Mutating a minibinder against the Azotobacter vinelandii USG-1 protein homolog

The target was the USG-1 protein homolog (usg) from Azotobacter vinelandii.

Target sequence: MSPAIDIAIVGATGTVGAAIVEILEERDFPVGQLHLLASPASAGKSVSFKGRNLRVKSIEAFDFAQVRLVFFAAGQAVTRQYASQARAAGCMLVDLSGALPLQQAPRVVAEVNPQVLEKLEAPCQVTSPASQVVALALALAPLRPLVRWRHLGVTACLPVSSLGREGVAELARQTTELLNGRPPKPRFFDRQIAFNLLGRVGDSDTAGHTGLERRLVEESRQVLDAPELKISVTCLMAPVFFGDSLSLAVQASQAIDPSAVRAALERAPGLELIEPDDCPTVIGDAVGQDVAYVGRVRTGVDDACELDLWIASDNVRKGSALNAVQLAELLIKQGR

Starting binder sequence: SEEEVMELFYRAMRIWFIALLLMRQGDKEGAIKKLEEAKKIFEEIKRLNPDDPEIKELVKKIDELIEEVKRGDPNALEKVKELLTELFRILYELEES

A model of the two together, with the target as the first chain:
Amino acid sequence: MSPAIDIAIVGATGTVGAAIVEILEERDFPVGQLHLLASPASAGKSVSFKGRNLRVKSIEAFDFAQVRLVFFAAGQAVTRQYASQARAAGCMLVDLSGALPLQQAPRVVAEVNPQVLEKLEAPCQVTSPASQVVALALALAPLRPLVRWRHLGVTACLPVSSLGREGVAELARQTTELLNGRPPKPRFFDRQIAFNLLGRVGDSDTAGHTGLERRLVEESRQVLDAPELKISVTCLMAPVFFGDSLSLAVQASQAIDPSAVRAALERAPGLELIEPDDCPTVIGDAVGQDVAYVGRVRTGVDDACELDLWIASDNVRKGSALNAVQLAELLIKQGR
Amino acid sequence: SEEEVMELFYRAMRIWFIALLLMRQGDKEGAIKKLEEAKKIFEEIKRLNPDDPEIKELVKKIDELIEEVKRGDPNALEKVKELLTELFRILYELEES
């Protein structure tokens, strides 16, 4: 039996934070004391854990010396504000926001680059990358030995939950308004998202790329250990509550053997390969599951050096909370 | 009519999806309200198809599930997910017939 460890979850009232609590229970993680932290406005809410009700506390007065492990499952501003205190108290940090620099808190996908954790100096800081990077890395890492990749094209169809509880609430509200015969009143988005597609997520910089698009490029290179890989990313907002859907186009320097690709995907940890005549969906396959689903594996119409595939993944569970808990499990197994 | 049943089914399925997401957000009261709304629509579908055993069984499962959600059953979320998949299967079969 692993010794119990005292844990804080920052952002415990959000969608991802709640999923971390659930997964810690499901996996029988060796939890000692569990401290659920949120803003003062959210404090006082009750959360069930192992048949007991735990009260959410304000993060403002919390002493991180009480815990050995902190999950940062709130926004980037919260991580930037409190991560130094937690580190100074000697805590291991698992950040899900991406606020910490790549060099300080490397991006790790449990099934792809777990060896990175062995090299971290205590107290360890690690980041669970963007959910889209978790998904694409699970599919692409098994394929890296097969051919040399020159370019990766990514179209990521993001669910509104990628923007947190407010995104989910607005899609629900707009959908309800339309079903009740009322005009939708956008509040969180600047326009209708129900039954629509928004071809940009967040603000663009002067070169026309969003922060999220640049994040996906940077994190994918690190997780895949491919600093030379050229990556093109478009993130769009789909009228979907949960689940990332990704179109991947990989350009190699030599012809790709689809049989070898399928064999590698069949063996890949954290991944389920769908039957060749089918396509995975977020609602039919991925939501609530511990694996990402890949399908539509084929070479290019006119190019044997191109590989195209489709991924569906639960952005909240496998893409976020589950990967983060898996990283914590690996750190504990190392005695950290 | 068949078109009327299909429209009601689509509407109930969308409300069911919203209930699932409210449960994931921890909004138990909101989820129960949506499950009750969906139940009313499935009762109308049942009334329009009184001899369909699959629709009868579906309504029974919905009743049981709402009570599990009200009790805070730890498996309720997974059962709401399973039922959504079943709703999609039933809809597919109705479209094929």

All structures and binding effects described here were computed, so none should be taken as an experimental measurement.

1. The first trial combined R11Y and Q25R in the binder's first helix, replacing a positive charge with an aromatic ring and adding a positive charge further along. The starting design could not be placed reliably on the target, so Arg11 and Gln25 had no known partners. The mutations seemed to do nothing for predicted binding, which stayed just as poor. The variant's placement was also uncertain, leaving no contacts to interpret, and the starting design remained the baseline.

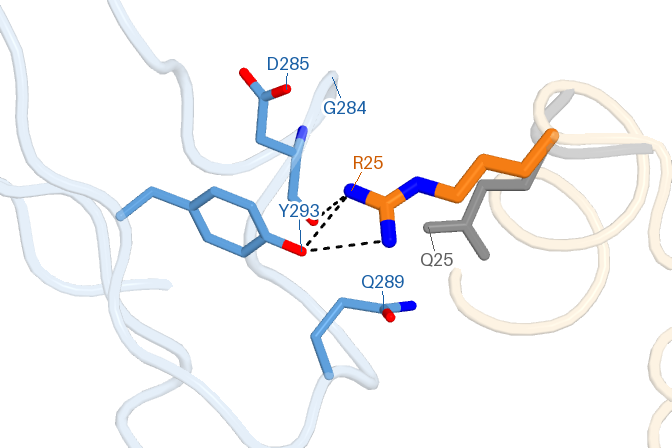
Q25R with target Gly284, Asp285, Gln289 and Tyr293, the old binder overlaid on the new pose; close-ups show the old side chain in gray, the new one in orange and target residues in blue. In every panel, a dashed line is a polar contact in that particular model; some don't hold up in repeat predictions, and the text doesn't count them.

2. M6W put a bulky ring in helix 1, and E95M exchanged an acid for a flexible hydrophobic side chain in helix 4. Neither Met6 nor Glu95 had contacts that could be trusted. The predicted outcome was no change in affinity. Adding nonpolar surface at these sites did not settle the binder into a definite position, and both mutations were dropped.

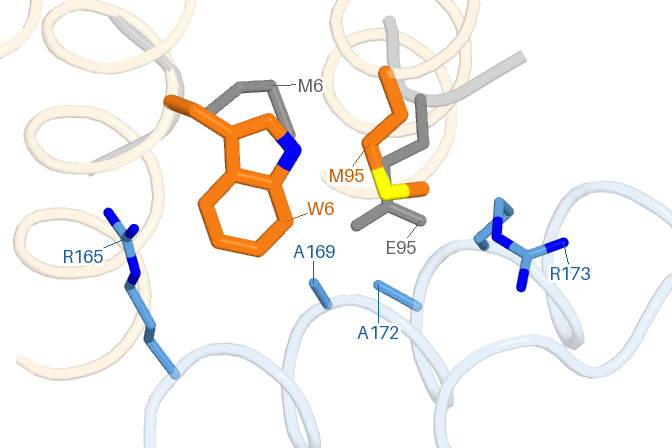
E95M and M6W with target Arg165, Ala169, Ala172 and Arg173, the old binder overlaid on the new pose.

3. Q25I replaced the polar amide of binder Gln25, whose partners were unknown, with a branched hydrocarbon. With this mutation, the binder was predicted to hold the target about as poorly as the baseline did. No dependable binding arrangement emerged, so the trial said little about the surroundings of this position. Gln25 stayed.

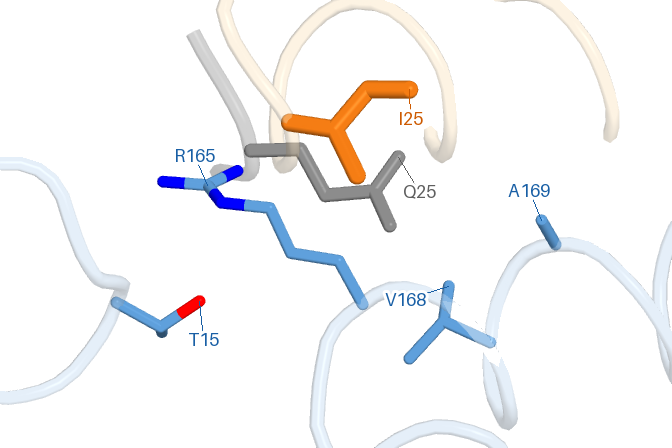
Q25I with target Thr15, Arg165, Val168 and Ala169.

4. E4Q and Q25R made helix 1 more positive by neutralizing Glu4 and putting arginine in place of Gln25. Neither old residue had an assignable contact. With these mutations, the complex was expected to form more readily, and the variant became the baseline. Its docking was still too uncertain for contacts to explain the gain. Q25R had brought no benefit alongside R11Y in trial 1, so either E4Q mattered here or R11Y had masked a useful arginine there.

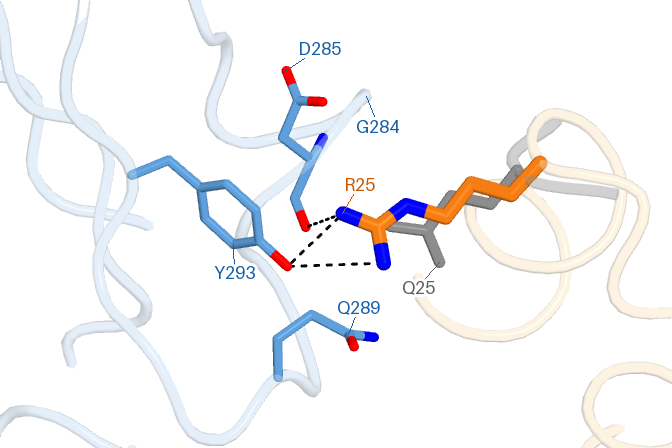
Q25R with target Gly284, Asp285, Gln289 and Tyr293, the old binder superimposed on the new pose.

5. E3D shortened an acid near the start of helix 1, R25Q restored the original glutamine, and K81E reversed a charge in helix 4. What Glu3, Arg25 and Lys81 touched was unresolved. The variant's predicted affinity was lower than the baseline's, and it was set aside. It had no reliable placement either. The loss was consistent with a useful role for binder Arg25, although the other two mutations could also have been responsible.

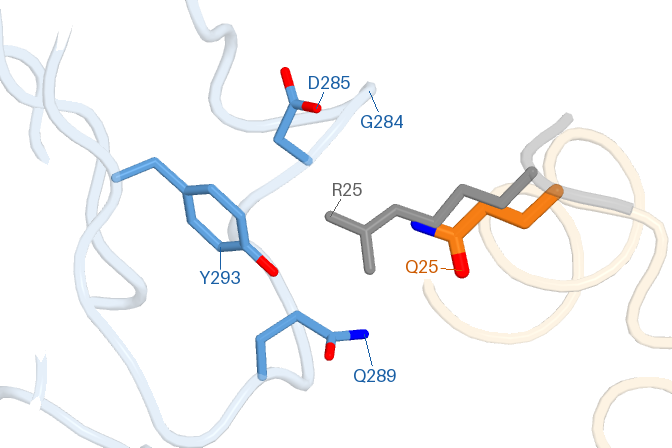
R25Q with target Gly284, Asp285, Gln289 and Tyr293.

6. R24T removed a long, positive side chain from helix 1, while E95Y replaced an acid in helix 4 with an aromatic ring. The partners of Arg24 and Glu95 could not be identified in the baseline. Computed affinity diminished, so neither mutation was kept. Without a credible model of the complex, there was no structural explanation and no way to divide the blame.

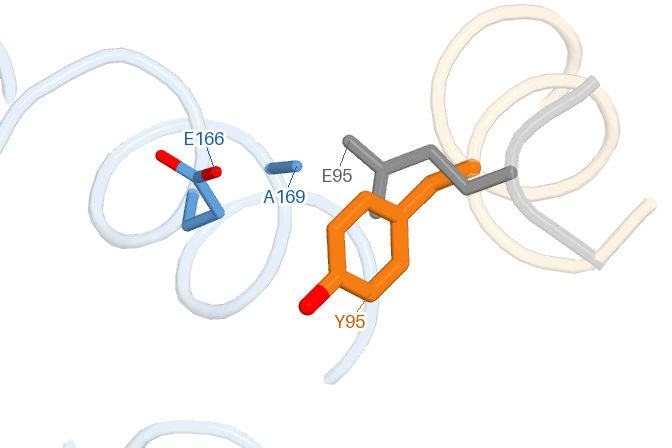
E95Y with target Glu166 and Ala169, the old binder overlaid on the new pose.

7. E3D and K81E returned, this time with E37R and E44K, which turned two acids in helix 2 into bases. None of the four old residues had established contacts. In the predictions, this combination seemed to help a great deal, and all four mutations entered the baseline. The binder now took up an interpretable position. Its Arg37 rested against target Glu22, and its Lys44 lay against target Ser46, hydrogen bonding to that residue, backbone included. Binder Asp3 only grazed target Lys45 and Arg165, while Glu81 had no consistent partner. A plausible reading is that helix 2 drove the gain, since an acid at position 37 would be repelled by target Glu22, whereas arginine complements it. That would also fit the failure of the earlier variant carrying E3D and K81E, but no mutation was tested alone.

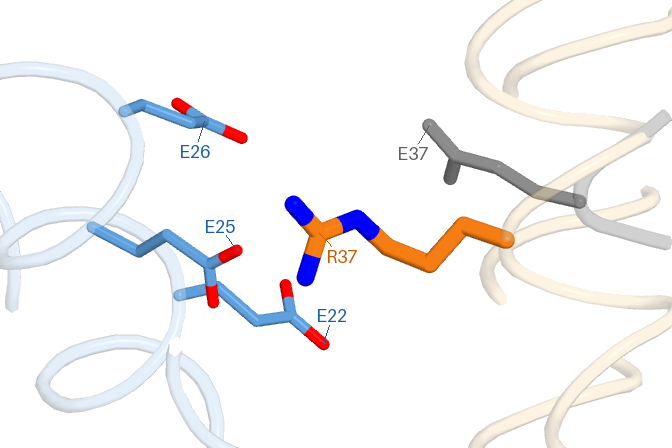
E37R with target Glu22, Glu25 and Glu26.

8. R89E reversed the charge of Arg89, a helix 4 residue that made no lasting contact with the target. The predicted outcome was a loss of affinity, and the baseline stood. The new Glu89 just brushed target Thr176. Along the same helix, binder Tyr92 lost its packing against target Ala169, and binder Glu96 lost its packing against target Arg187. In helix 1, Glu7 came to rest on target Arg165 and Tyr10 gained a hydrogen bond to target Thr15. The mutation may have shifted how helix 4 sat, at a cost those gains did not cover. A residue without direct contacts was evidently not always free to change.

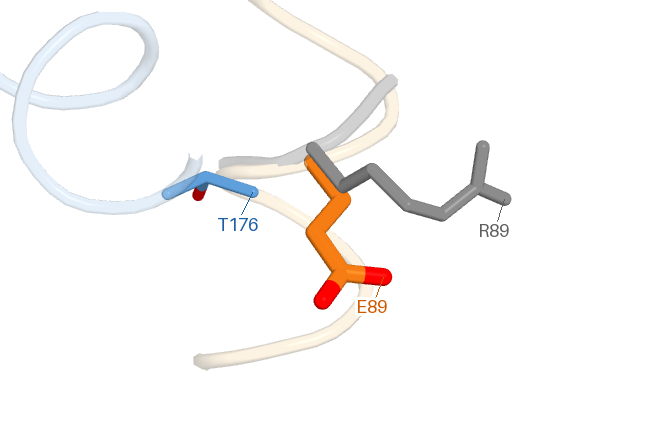
R89E with target Thr176.

9. M13L and L21R in helix 1 were combined with D52N in a loop. Binder Met13 had only glancing contact with target Val168 and Phe242, Leu21 nestled against target Ile283 and Val287, and Asp52 had no regular partner. This binder was predicted to hold the target far more loosely, and it was discarded. It could no longer be docked with confidence. L21R was the likeliest culprit, because it put a charge where leucine had covered hydrophobic side chains. Such a patch offers little to compensate a charged group for losing its surrounding water. With three simultaneous mutations, however, that remained an inference.

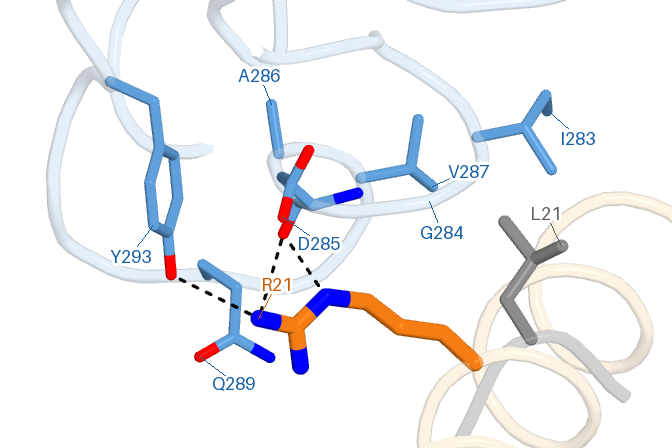
L21R with the target stretch from Ile283 to Val287, plus Gln289 and Tyr293.

10. R14M in helix 1 and Y92S in helix 4 came next. Binder Arg14 lay against target Phe242 and Val316 and formed a salt bridge with Asp314. Binder Tyr92 covered target Ala169, Ala172, Arg173 and Thr176, and hydrogen bonded to that threonine. With both replaced, the complex was expected to form far less readily, so the baseline was unchanged. The variant had no well-defined binding position. Methionine can mimic arginine's hydrocarbon stem but cannot make its salt bridge, and serine keeps a hydroxyl while lacking tyrosine's reach and broad ring. Either loss, or both, could have explained the drop.

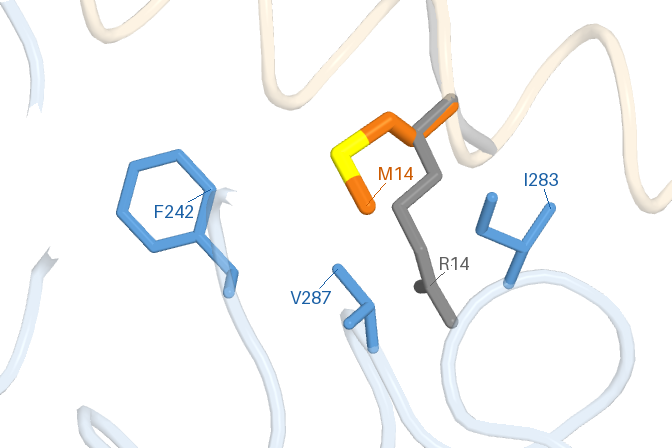
R14M with target Phe242, Ile283 and Val287, the old binder superimposed on the new pose.

11. M13L was paired with L20F, both hydrophobic exchanges in helix 1. Met13 lightly touched target Val168 and Phe242, while Leu20 had no persistent target contact. The variant's predicted affinity was higher, and it became the baseline. Neither Leu13 nor Phe20 steadily engaged the target, so their contacts did not explain the gain. They may have improved the binder's own packing or steadied helix 1, though their effects were not separated. The result also made M13L a less likely cause of the loss in trial 9.

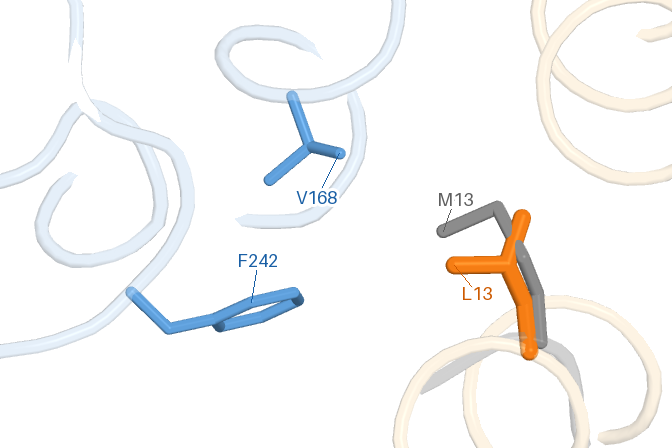
M13L with target Val168 and Phe242.

12. M6D introduced a short acid in helix 1, where Met6 leaned on target Arg165. Modelled affinity stayed at about the baseline level, and the mutation was not adopted. Asp6 still lay against Arg165, and new packing appeared between binder Phe17 and target Val287 and between binder Glu96 and target Arg173. An acid beside an arginine looks attractive, but Asp6 showed no salt bridge. Binder Asp3, Glu7 and Glu95 already paired with Arg165 in the baseline, so another negative charge may have had little to add.

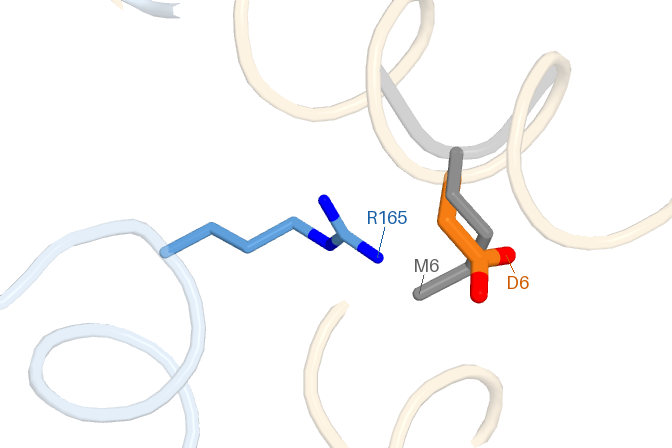
M6D with target Arg165.

13. L21R in helix 1 was tried with L91F in helix 4. Binder Leu21 sat on target Ile283 and Val287, and binder Leu91 on target Val168 and Ala169. The mutations seemed to hurt predicted binding severely, and neither was kept. Arg21 still touched target Ile283 and hydrogen bonded to its backbone, but no longer covered Val287. Meanwhile, binder Arg25 lost its hydrogen bonds to the backbone of Ile283 and Val287 and picked up contact with target Gln289. Phe91 kept the leucine's partners and also reached target Arg165, while binder Phe17 and Glu96 gained the same packing as in trial 12. Arg21 probably both spoiled a hydrophobic fit and displaced Arg25. Both variants containing L21R fared much worse, which strengthened that suspicion without clearing L91F.

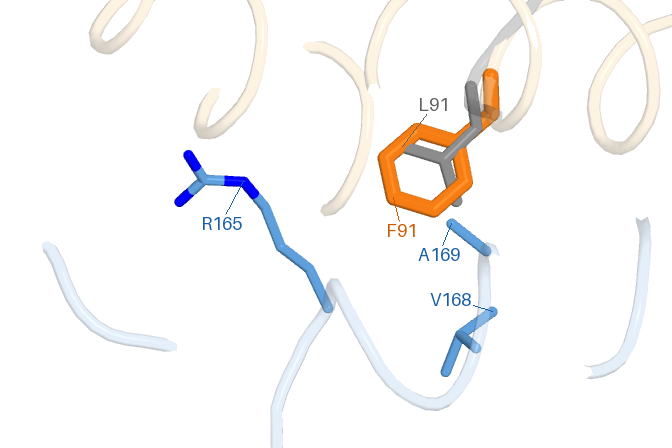
L91F with target Arg165, Val168 and Ala169.

14. A12F placed a large ring in helix 1 at Ala12, which had no sustained contact with the target. The predicted outcome was essentially no change in affinity, and the baseline was retained. Phe12 found no steady partner either, but contacts shifted elsewhere. Binder Arg11 and Arg37 gained salt bridges to target Glu22 and Glu25, respectively, and binder Glu7 settled against target Lys45. Binder Asp3 lost its bridges to target Lys45 and Arg165, as did binder Glu96 to target Arg173. These exchanges may have roughly cancelled, or they may have reflected flexible side chains with several similar options.

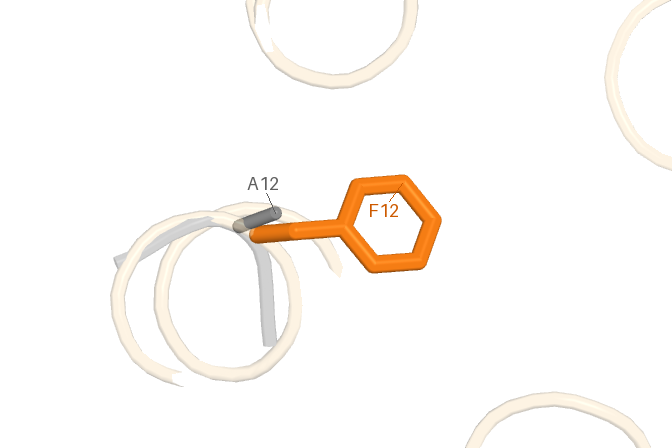
A12F, with no target residue near enough to be drawn.

The best design overall came from trial 11 and carried E3D, E4Q, M13L, L20F, Q25R, E37R, E44K and K81E. It was predicted to bind far better than the starting design, with moderate confidence in the modelled interface.

Final binder sequence: SEDQVMELFYRALRIWFIAFLLMRRGDKEGAIKKLERAKKIFEKIKRLNPDDPEIKELVKKIDELIEEVKRGDPNALEKVEELLTELFRILYELEES

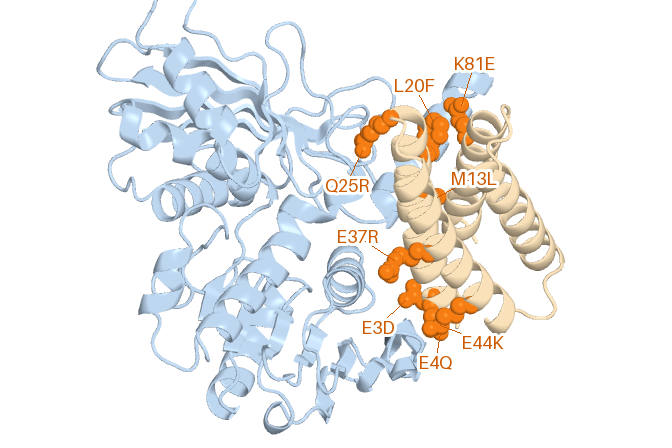
The whole final complex, with the target in pale blue, the binder in pale orange and side chains that differ from the start as orange spheres.

Against this target, the predictions favored a binder whose first helix combined hydrophobic packing with well-placed arginines. Aromatic Tyr10 and Phe17 met target Phe242, and aliphatic Leu21 covered target Ile283 and Val287. Arg14 supplied both packing and a salt bridge to target Asp314, while Arg25 donated hydrogen bonds to the target backbone at Ile283, Gly284, Asp285 and Val287. On helix 4, the large side chains of Phe88, Leu91 and Tyr92 covered the target helix from Val168 to Thr176. These roles came from the modelled contacts, as none was isolated by a single mutation of a docked design.

Around that core, the predictions favored matching charges. Binder Lys34 and Arg37 faced the target's acidic Glu22 region, and Lys44 offered a long hydrogen bond donor to target Ser46. Acids at binder positions 3, 7, 95 and 96 met the target's basic Lys45, Arg165, Arg173 and Arg187. Leu13 and Phe20 were favored as a pair, perhaps for indirect support. The predictions argued against an acid at binder position 89 and, on the evidence of combined mutations, against a charge at position 21, giving up Arg25, or stripping Arg14 of its charge and Tyr92 of its ring. Another acid at position 6 or more bulk at position 12 brought no predicted benefit.